# Reading a minibinder's interface with a putative NTP pyrophosphohydrolase

The target, a putative NTP pyrophosphohydrolase from Rhizobiaceae: MRGSAANQVGAICFRANPDGILEVLLITTRETHRWTIPKGWPIHGLQPHEVAQREAWEEAGVKGKAKKKPYVYYTYLKRAKNNRSIQCVVEVHLLRVKKVRFTFPECRERVLAWLPPTEASSRVPERELKSLISGLAAKFSSGETGK

The starting minibinder, 74 residues long: MKKKYKKLTDEEVEEIIKLQNELIDLMEENGMSAEKYDKFAEAVFKKLGYYFNFYDNLELFKEGLKELVERIKQ

Structure prediction before any mutation:
């Protein structure tokens, strides 16, 4: 058996602020208060983009529409028991925000930040996630996020 | 208007979580539904002039939470 690799699904939740500037969502992790995107394990019976929508709701109170086609993949090392690390591959789906609720399943445990891509990239610790976030402005033409 | 995105310390994150939990506790103690709370929260943050992002201004975020507490008690 090869070394373990786990597959997760994540959501890049994006919106335009009132000035028309692209913002993406970061949330804190439960124990270490690191900044990341909403993400979780696959759910039996749900397609990956549906998992992205579910995680955005459960972890961040975001309701929106996730694109079915994955945007990118990134990897990171997750700390496991016995001080070992497991490589995780995250399938990332873009999610256009329609509504944000102030109460949601994990609202007692999560802090949210809506940031332009450059600021969001500076907050996350994973090198690959930094790179994909910093590239989001180029991904969206100047007109697409402003409506 | 320039925005300066403040990087929160771990202590500030913990303070925000504590404040959020105190507000949720008040909501539950007063029998407020999640839907009613969301409407109050939206109105308060709109009154403050911005869709709030505490990375912009932690003190403005605390002001919004204090206003929500006052509204729940009325």
């Amino acid at each position: 058996m090869r070394g373990s690799a786990a597959n997760q699904v994540g959501a890049i939740c994006f919106r335009a602020n009132p000035d028309g500037i692209l913002e993406v969502l970061l949330i804190t992790t439960r124990e270490t208060h690191r900044w990341t995107i909403p993400k979780g394990w696959p759910i039996h019976g749900l397609q990956p983009h549906e998992v992205a929508q579910r995680e955005a709701w459960e972890e961040a109170g975001v309701k929106g529409k996730a694109k079915k086609k994955p945007y990118v993949y990134y990897t990171y090392l997750k700390r496991a028991k016995n001080n070992r690390s497991i490589q995780c591959v995250v399938e990332v789906h873009l999610l256009r925000v329609k509504k944000v609720r102030f109460t949601f399943p994990e609202c007692r445990e999560r802090v949210l930040a809506w940031l332009p891509p450059t600021e969001a990239s500076s907050r996350v610790p994973e090198r690959e996630l930094k790179s994909l976030i910093s590239g989001l402005a180029a991904k969206f033409s100047s007109g697409e996020t402003g409506k | 208007m320039k925005k300066k995105y403040k990087k929160l310390t771990d202590e500030e994150v913990e303070e925000i979580i504590k404040l959020q939990n105190e507000l949720i506790d008040l909501m539950e103690e007063n029998g407020m539904s999640a839907e009613k709370y969301d409407k109050f929260a939206e109105a308060v943050f709109k009154k403050l002039g911005y869709y709030f992002n505490f990375y912009d201004n932690l003190e403005l975020f605390k002001e919004g939470l204090k206003e929500l507490v006052e509204r729940i008690k009325q």

The binder's first helix runs past target H33, V111 and R108, and its second meets the target loop carrying R101, F102 and T103. Its N-terminal loop lies near target L115 and R123, while the loop before its third helix approaches target W114. All structures and changes in binding here are predictions, not measurements.

Each round edits the best design so far, and only an improvement is carried forward.

## The first helix and the flanking loops

Round 1 makes I24L and F52N. Binder I24 rests against target C107 and R108, while F52 has no lasting contact. The model finds the variant more likely to bind, and both edits stay. L24 keeps the same partners, and N52 grazes target R15, E23 and W114. Leucine may fit better, or a polar residue may suit the loop better than an unused aromatic ring.

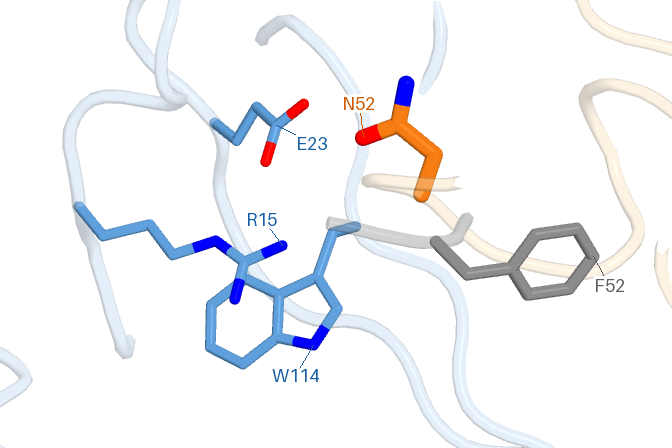
F52N near target R15, E23 and W114, with the old side chain gray, the new one orange and target residues blue. The close-ups each come from a single predicted structure, whose polar contacts are dashed; the text goes by what most predictions agree on, which may be fewer bonds.

Round 2 combines D25Q, A34L and N53S. D25 forms a salt bridge with target R108, A34 touches target T103, and N53 brushes target A113 and W114. Predicted binding becomes less likely. L34 still meets T103 and S53 skims W114, but Q25 loses the bridge, a plausible cause.

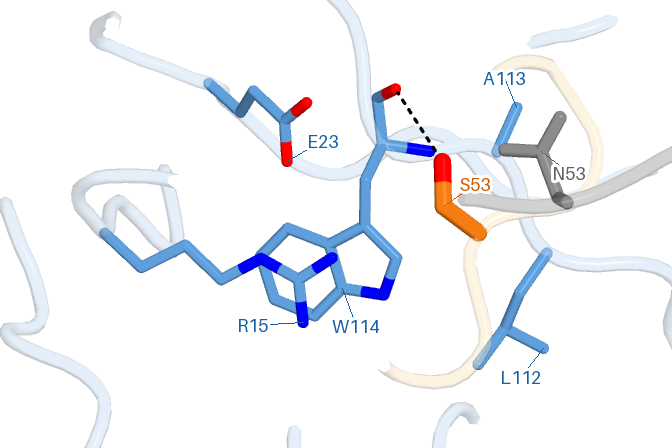
N53S beside target L112, A113 and W114.

Round 3 tries K7Q and D10L, where K7 lies against target R123 and D10 just reaches target H33. By the model, binding is about as likely as before. Q7 keeps its partner and L10 settles against H33, suggesting that neither original charge is essential.

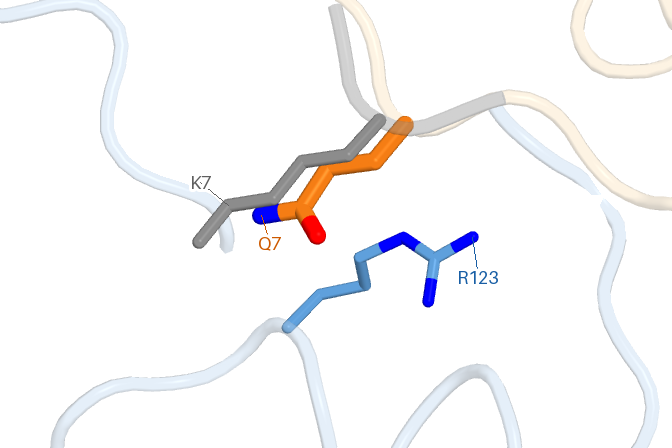
K7Q beside target R123.

## Around target W35 and F102

Round 4 brings L8P, E35D and A41V. Binder L8 grazes target W35, binder E35 has no steady partner, and A41 sits against target F102. This design is more likely to bind, by the model, and all three edits are kept. P8 now rests on the tryptophan, D35 pairs with target R101, and V41 offers F102 more nonpolar surface. Any of these could help, despite lost hydrogen bonds to the backbone of target C107 and T103.

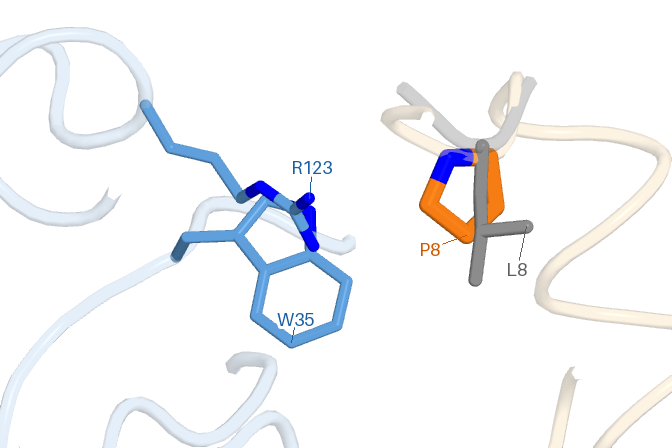
L8P with target W35 and R123.

Round 5 makes V13I, M27A and A34D. V13 touches target T28 and H33, M27 leans on target T103, and A34 brushes target R101 and T103. The predicted chance of binding holds level. I13 adds target W35 and V111, and D34 meets T103, while A27 loses contact. Gains and losses may cancel.

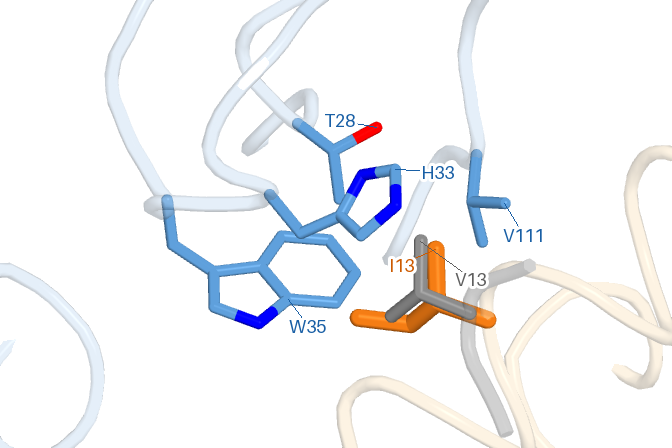
V13I among target T28, H33, W35 and V111.

## Target R108 to W114 and the surrounding surface

Round 6 introduces N21Y, E28W and Y51W. N21 hydrogen-bonds to the backbone and side chain of target R108, binder E28 pairs with that arginine, and Y51 touches target P18. The model rates binding far less likely. It cannot place the binder reliably, so the new contacts are unknown. Bulky rings may crowd the space around R108.

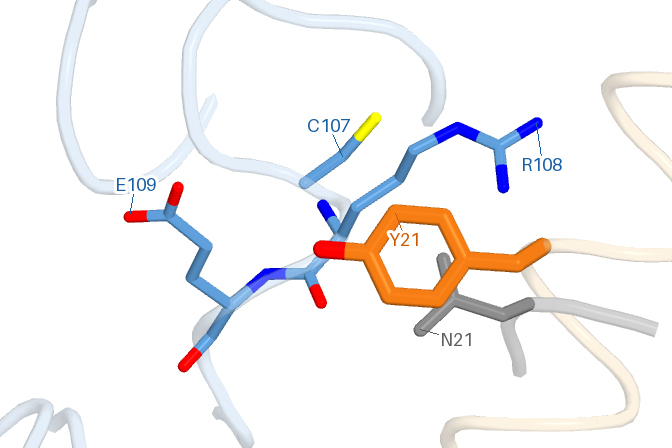
N21Y laid onto the earlier design's pose, near target C107, R108 and E109.

Round 7 tests K7D, I17L and A34D. K7 contacts target R123, I17 covers target V111, and A34 skims target R101 and T103. The variant is less likely to bind in the model. D7 stays on R123, L17 extends to target E109 and R110, and D34 hydrogen-bonds to T103. However, binder F45 leaves target F102, so the added contacts may come at the expense of aromatic packing.

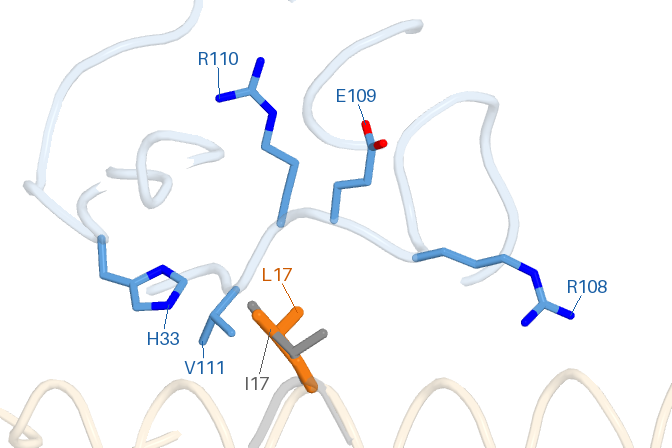
I17L with target E109, R110 and V111.

Round 8 pairs K3R with N53L. K3 has no stable contact, and N53 lightly touches target A113, W114 and L115. The computed likelihood of binding falls. Neither new residue engages the target, and binder Y51 slips off target P18. Asparagine may support a loop shape that leucine does not.

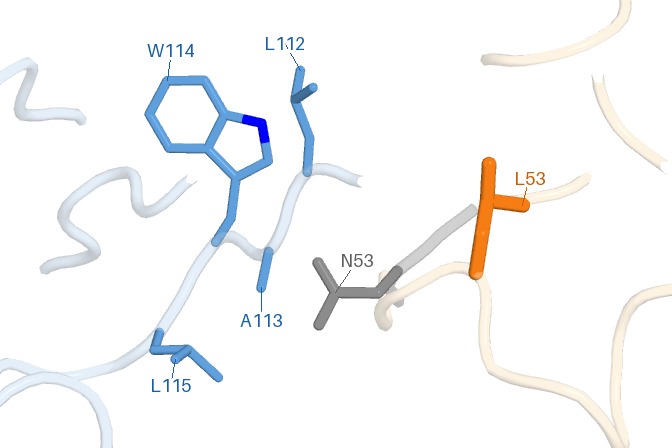
N53L near target A113, W114 and L115.

Round 9 makes V13I and N57D. V13 sits against target T28 and H33, while N57 has no regular partner. Binding is predicted to be less likely. I13 also reaches target W35, D57 stays unengaged, and binder F45 loses target F102. Since V13I is tolerated in round 5, suspicion falls on N57D, though the other edits there could mask a cost.

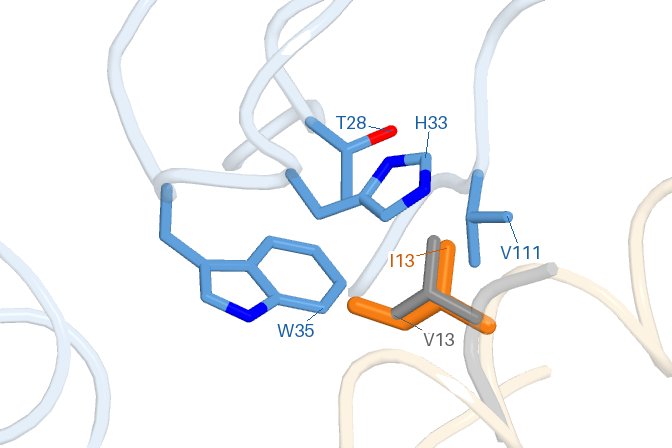
V13I beside target T28, H33, W35 and V111.

Round 10 tries I17D and E28D, at residues that cover target V111 and pair with target R108, respectively. By the model, this variant is far less likely to bind. D28 keeps the salt bridge, but D17 only grazes R108 and V111, and binder D10 and F45 lose their contacts. Placing a charge against nonpolar valine probably does much of the harm.

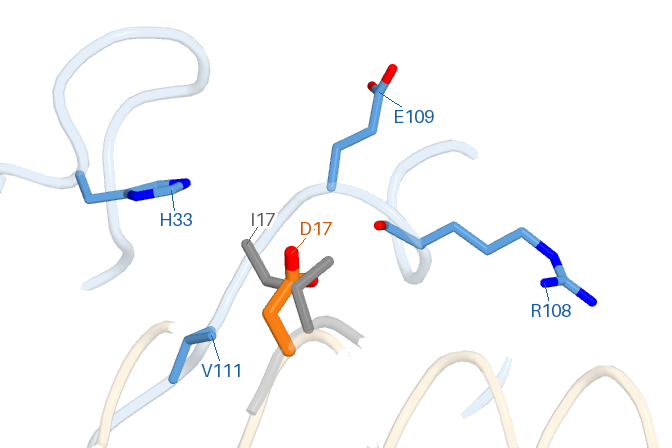
I17D near target R108, E109 and V111.

## The edges of the site, from target E119 to R108

Round 11 combines Y5E, L24K and E28A. Y5 lies across target L115, P116 and E119, L24 meets target C107 and R108, and binder E28 bridges to R108. Modelled binding becomes far less likely. K24 keeps its partners, but E5 and A28 disengage, and binder N21 loses a hydrogen bond to R108. Removing the tyrosine ring and putting lysine beside arginine could both hurt.

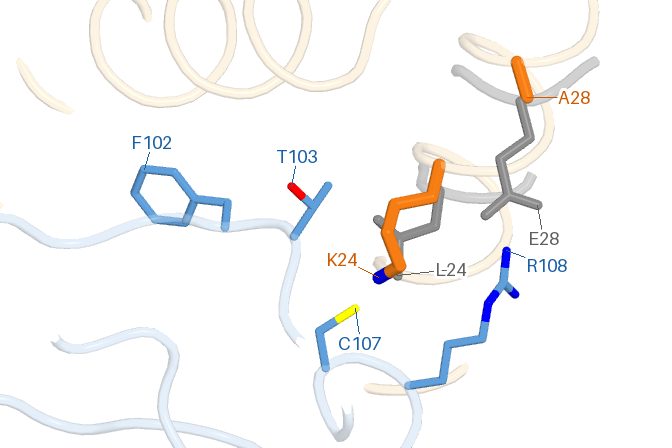
L24K and E28A with target T103, C107 and R108.

Round 12 makes Y5R, E14N and Y55F. Y5 covers the same patch, E14 hydrogen-bonds to and rests on target H33, and Y55 brushes target V111 and L112. The model judges the result less likely to bind. R5 keeps target L115 and bridges to E119, N14 retains only the hydrogen bond, and F55 meets target A113 and R123. The new contacts may not repay the packing lost at target P116 and H33.

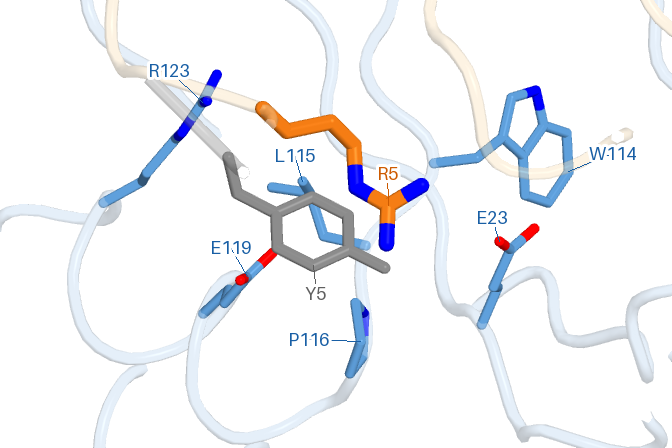
Y5R beside target L115, P116 and E119.

Round 13 tests E14Q and V41I, at residues touching target H33 and F102, respectively. The chance of binding drops, by the model. Both partners remain, but Q14 lacks the hydrogen bond and binder D10 leaves H33. The histidine may prefer an acidic neighbor, or isoleucine may be too large.

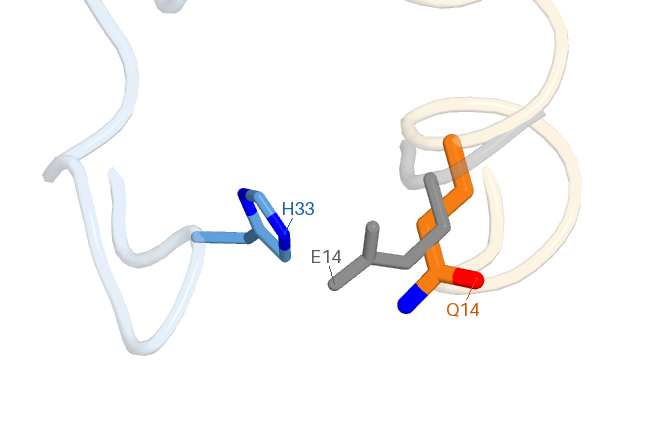
E14Q beside target H33.

## The target's R101 to R108 loop and nearby strands

Round 14 brings N21D, N53I and Y55A. N21 hydrogen-bonds to target R108, while N53 and Y55 skim the target strand from V111 to L115. Binding comes out less likely in the prediction. D21 trades its hydrogen bonds for a salt bridge, and I53 and A55 lose touch with the target. Aspartate's side chain cannot donate a hydrogen bond as asparagine's can, which may contribute.

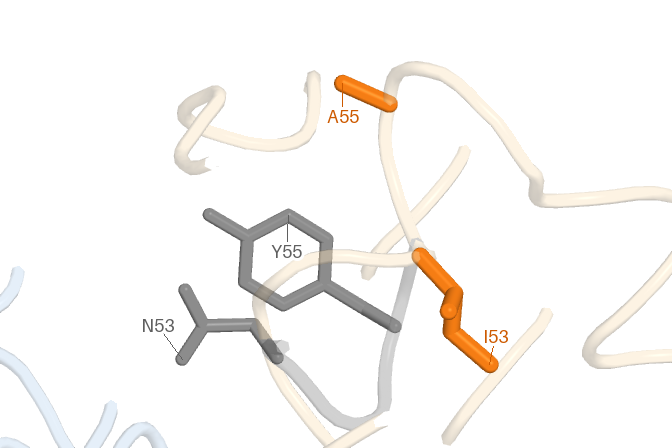
Y55A and N53I, with the old binder laid onto the new pose and no target residue close enough to draw.

Round 15 pairs E28K with E42S. Binder E28 bridges to target R108, and E42 grazes target F102. The model sees essentially no change in the likelihood of binding. K28 has no steady contact, and S42 still grazes F102. This bridge appears dispensable, which points toward the other edits in rounds 10 and 11.

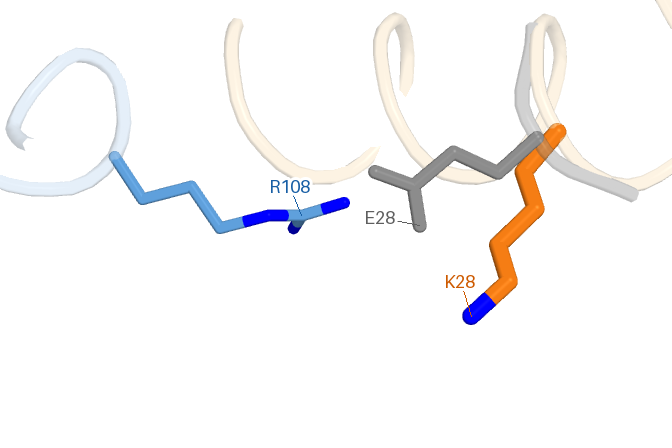
E28K near target R108.

Round 16 makes N21S, Y50I and N53L. N21 holds target R108, Y50 has no lasting partner, and N53 brushes target A113 to L115. The design is less likely to bind, by the model. S21 has only a backbone hydrogen bond with R108, I50 stays free, and L53 meets target F102 as binder F45 leaves it. Serine may be too short to replace asparagine, though N53L also features in the decline of round 8.

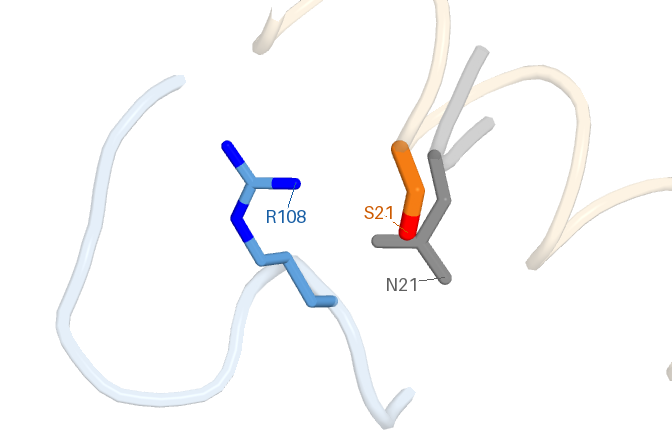
N21S beside target R108.

Round 17 tries K3M, D25Q and A34R. K3 is unengaged, D25 pairs with target R108, and A34 just reaches target R101 and T103. The predicted odds of binding decline. M3 and Q25 make no stable contact, and R34 hydrogen-bonds to T103 but brings its positive charge near R101. Both that repulsion and the lost bridge are plausible costs.

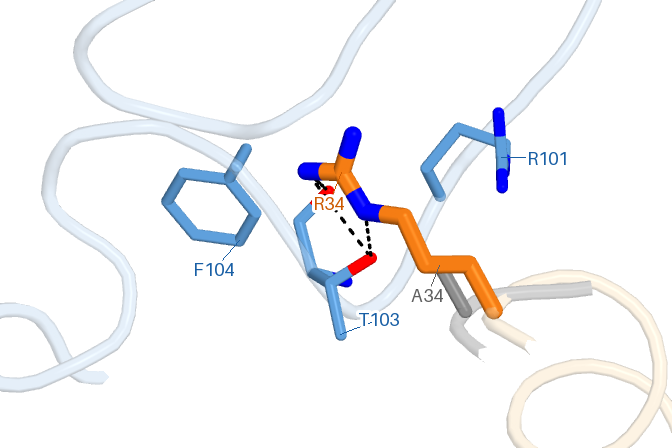
A34R with target R101, T103 and F104.

Round 18 combines V13A and N53F. V13 rests on target T28 and H33, and N53 skims target A113 to L115. The model makes this variant far less likely to bind. A13 keeps only H33, F53 finds no steady partner, and binder K6 loses its backbone hydrogen bond to target R123. Thinner packing and a disturbed loop may compound each other.

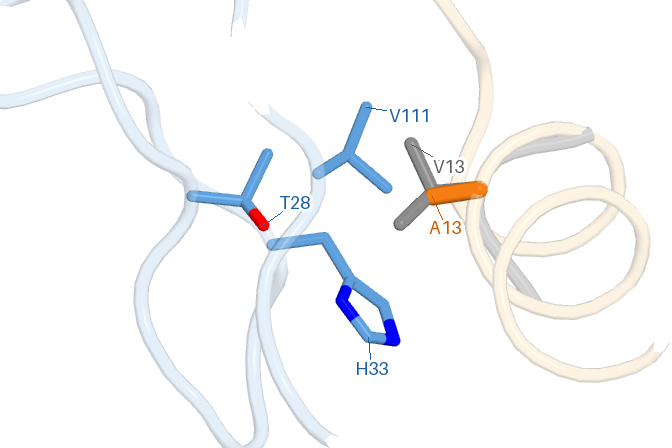
V13A among target T28, H33 and V111.

## The whole interface

The best design overall comes from round 4 and carries L8P, I24L, E35D, A41V and F52N. By the model, it is far more likely to bind than the start, and its interface is predicted with confidence.

Its sequence: MKKKYKKPTDEEVEEIIKLQNELLDLMEENGMSADKYDKFVEAVFKKLGYYNNFYDNLELFKEGLKELVERIKQ

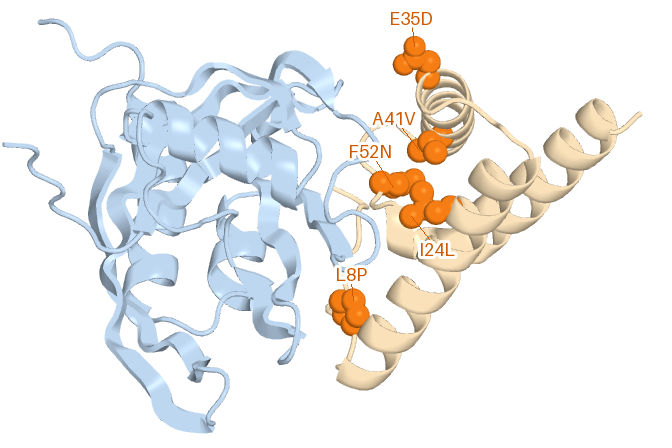
The final complex, with the target pale blue, the binder pale orange and side chains that differ from the start as orange spheres.

The predictions favor a binder that spreads nonpolar packing across the site: Y5 on target L115 and P116, P8 on target W35, V13 on target T28 and H33, I16 and I17 on target V111, and Y37, V41 and F45 around target F102. They also favor polar partners for the target's arginines. Target R108 takes hydrogen bonds from binder N21 and a salt bridge from D25, with L24 alongside, while target R101 pairs with binder D35 and D38. Binder E14 supplies a hydrogen bond to target H33.

Because edits always come in groups, each preference is an inference. The predictions argue against a charge at binder position 17, a smaller residue at 13, removing the ring at 5 or the acid at 25, and replacing N21. They also favor keeping N53: its contacts are faint, yet every variant that replaces it fares worse. The binder's charges at positions 7, 10 and 28 appear more expendable.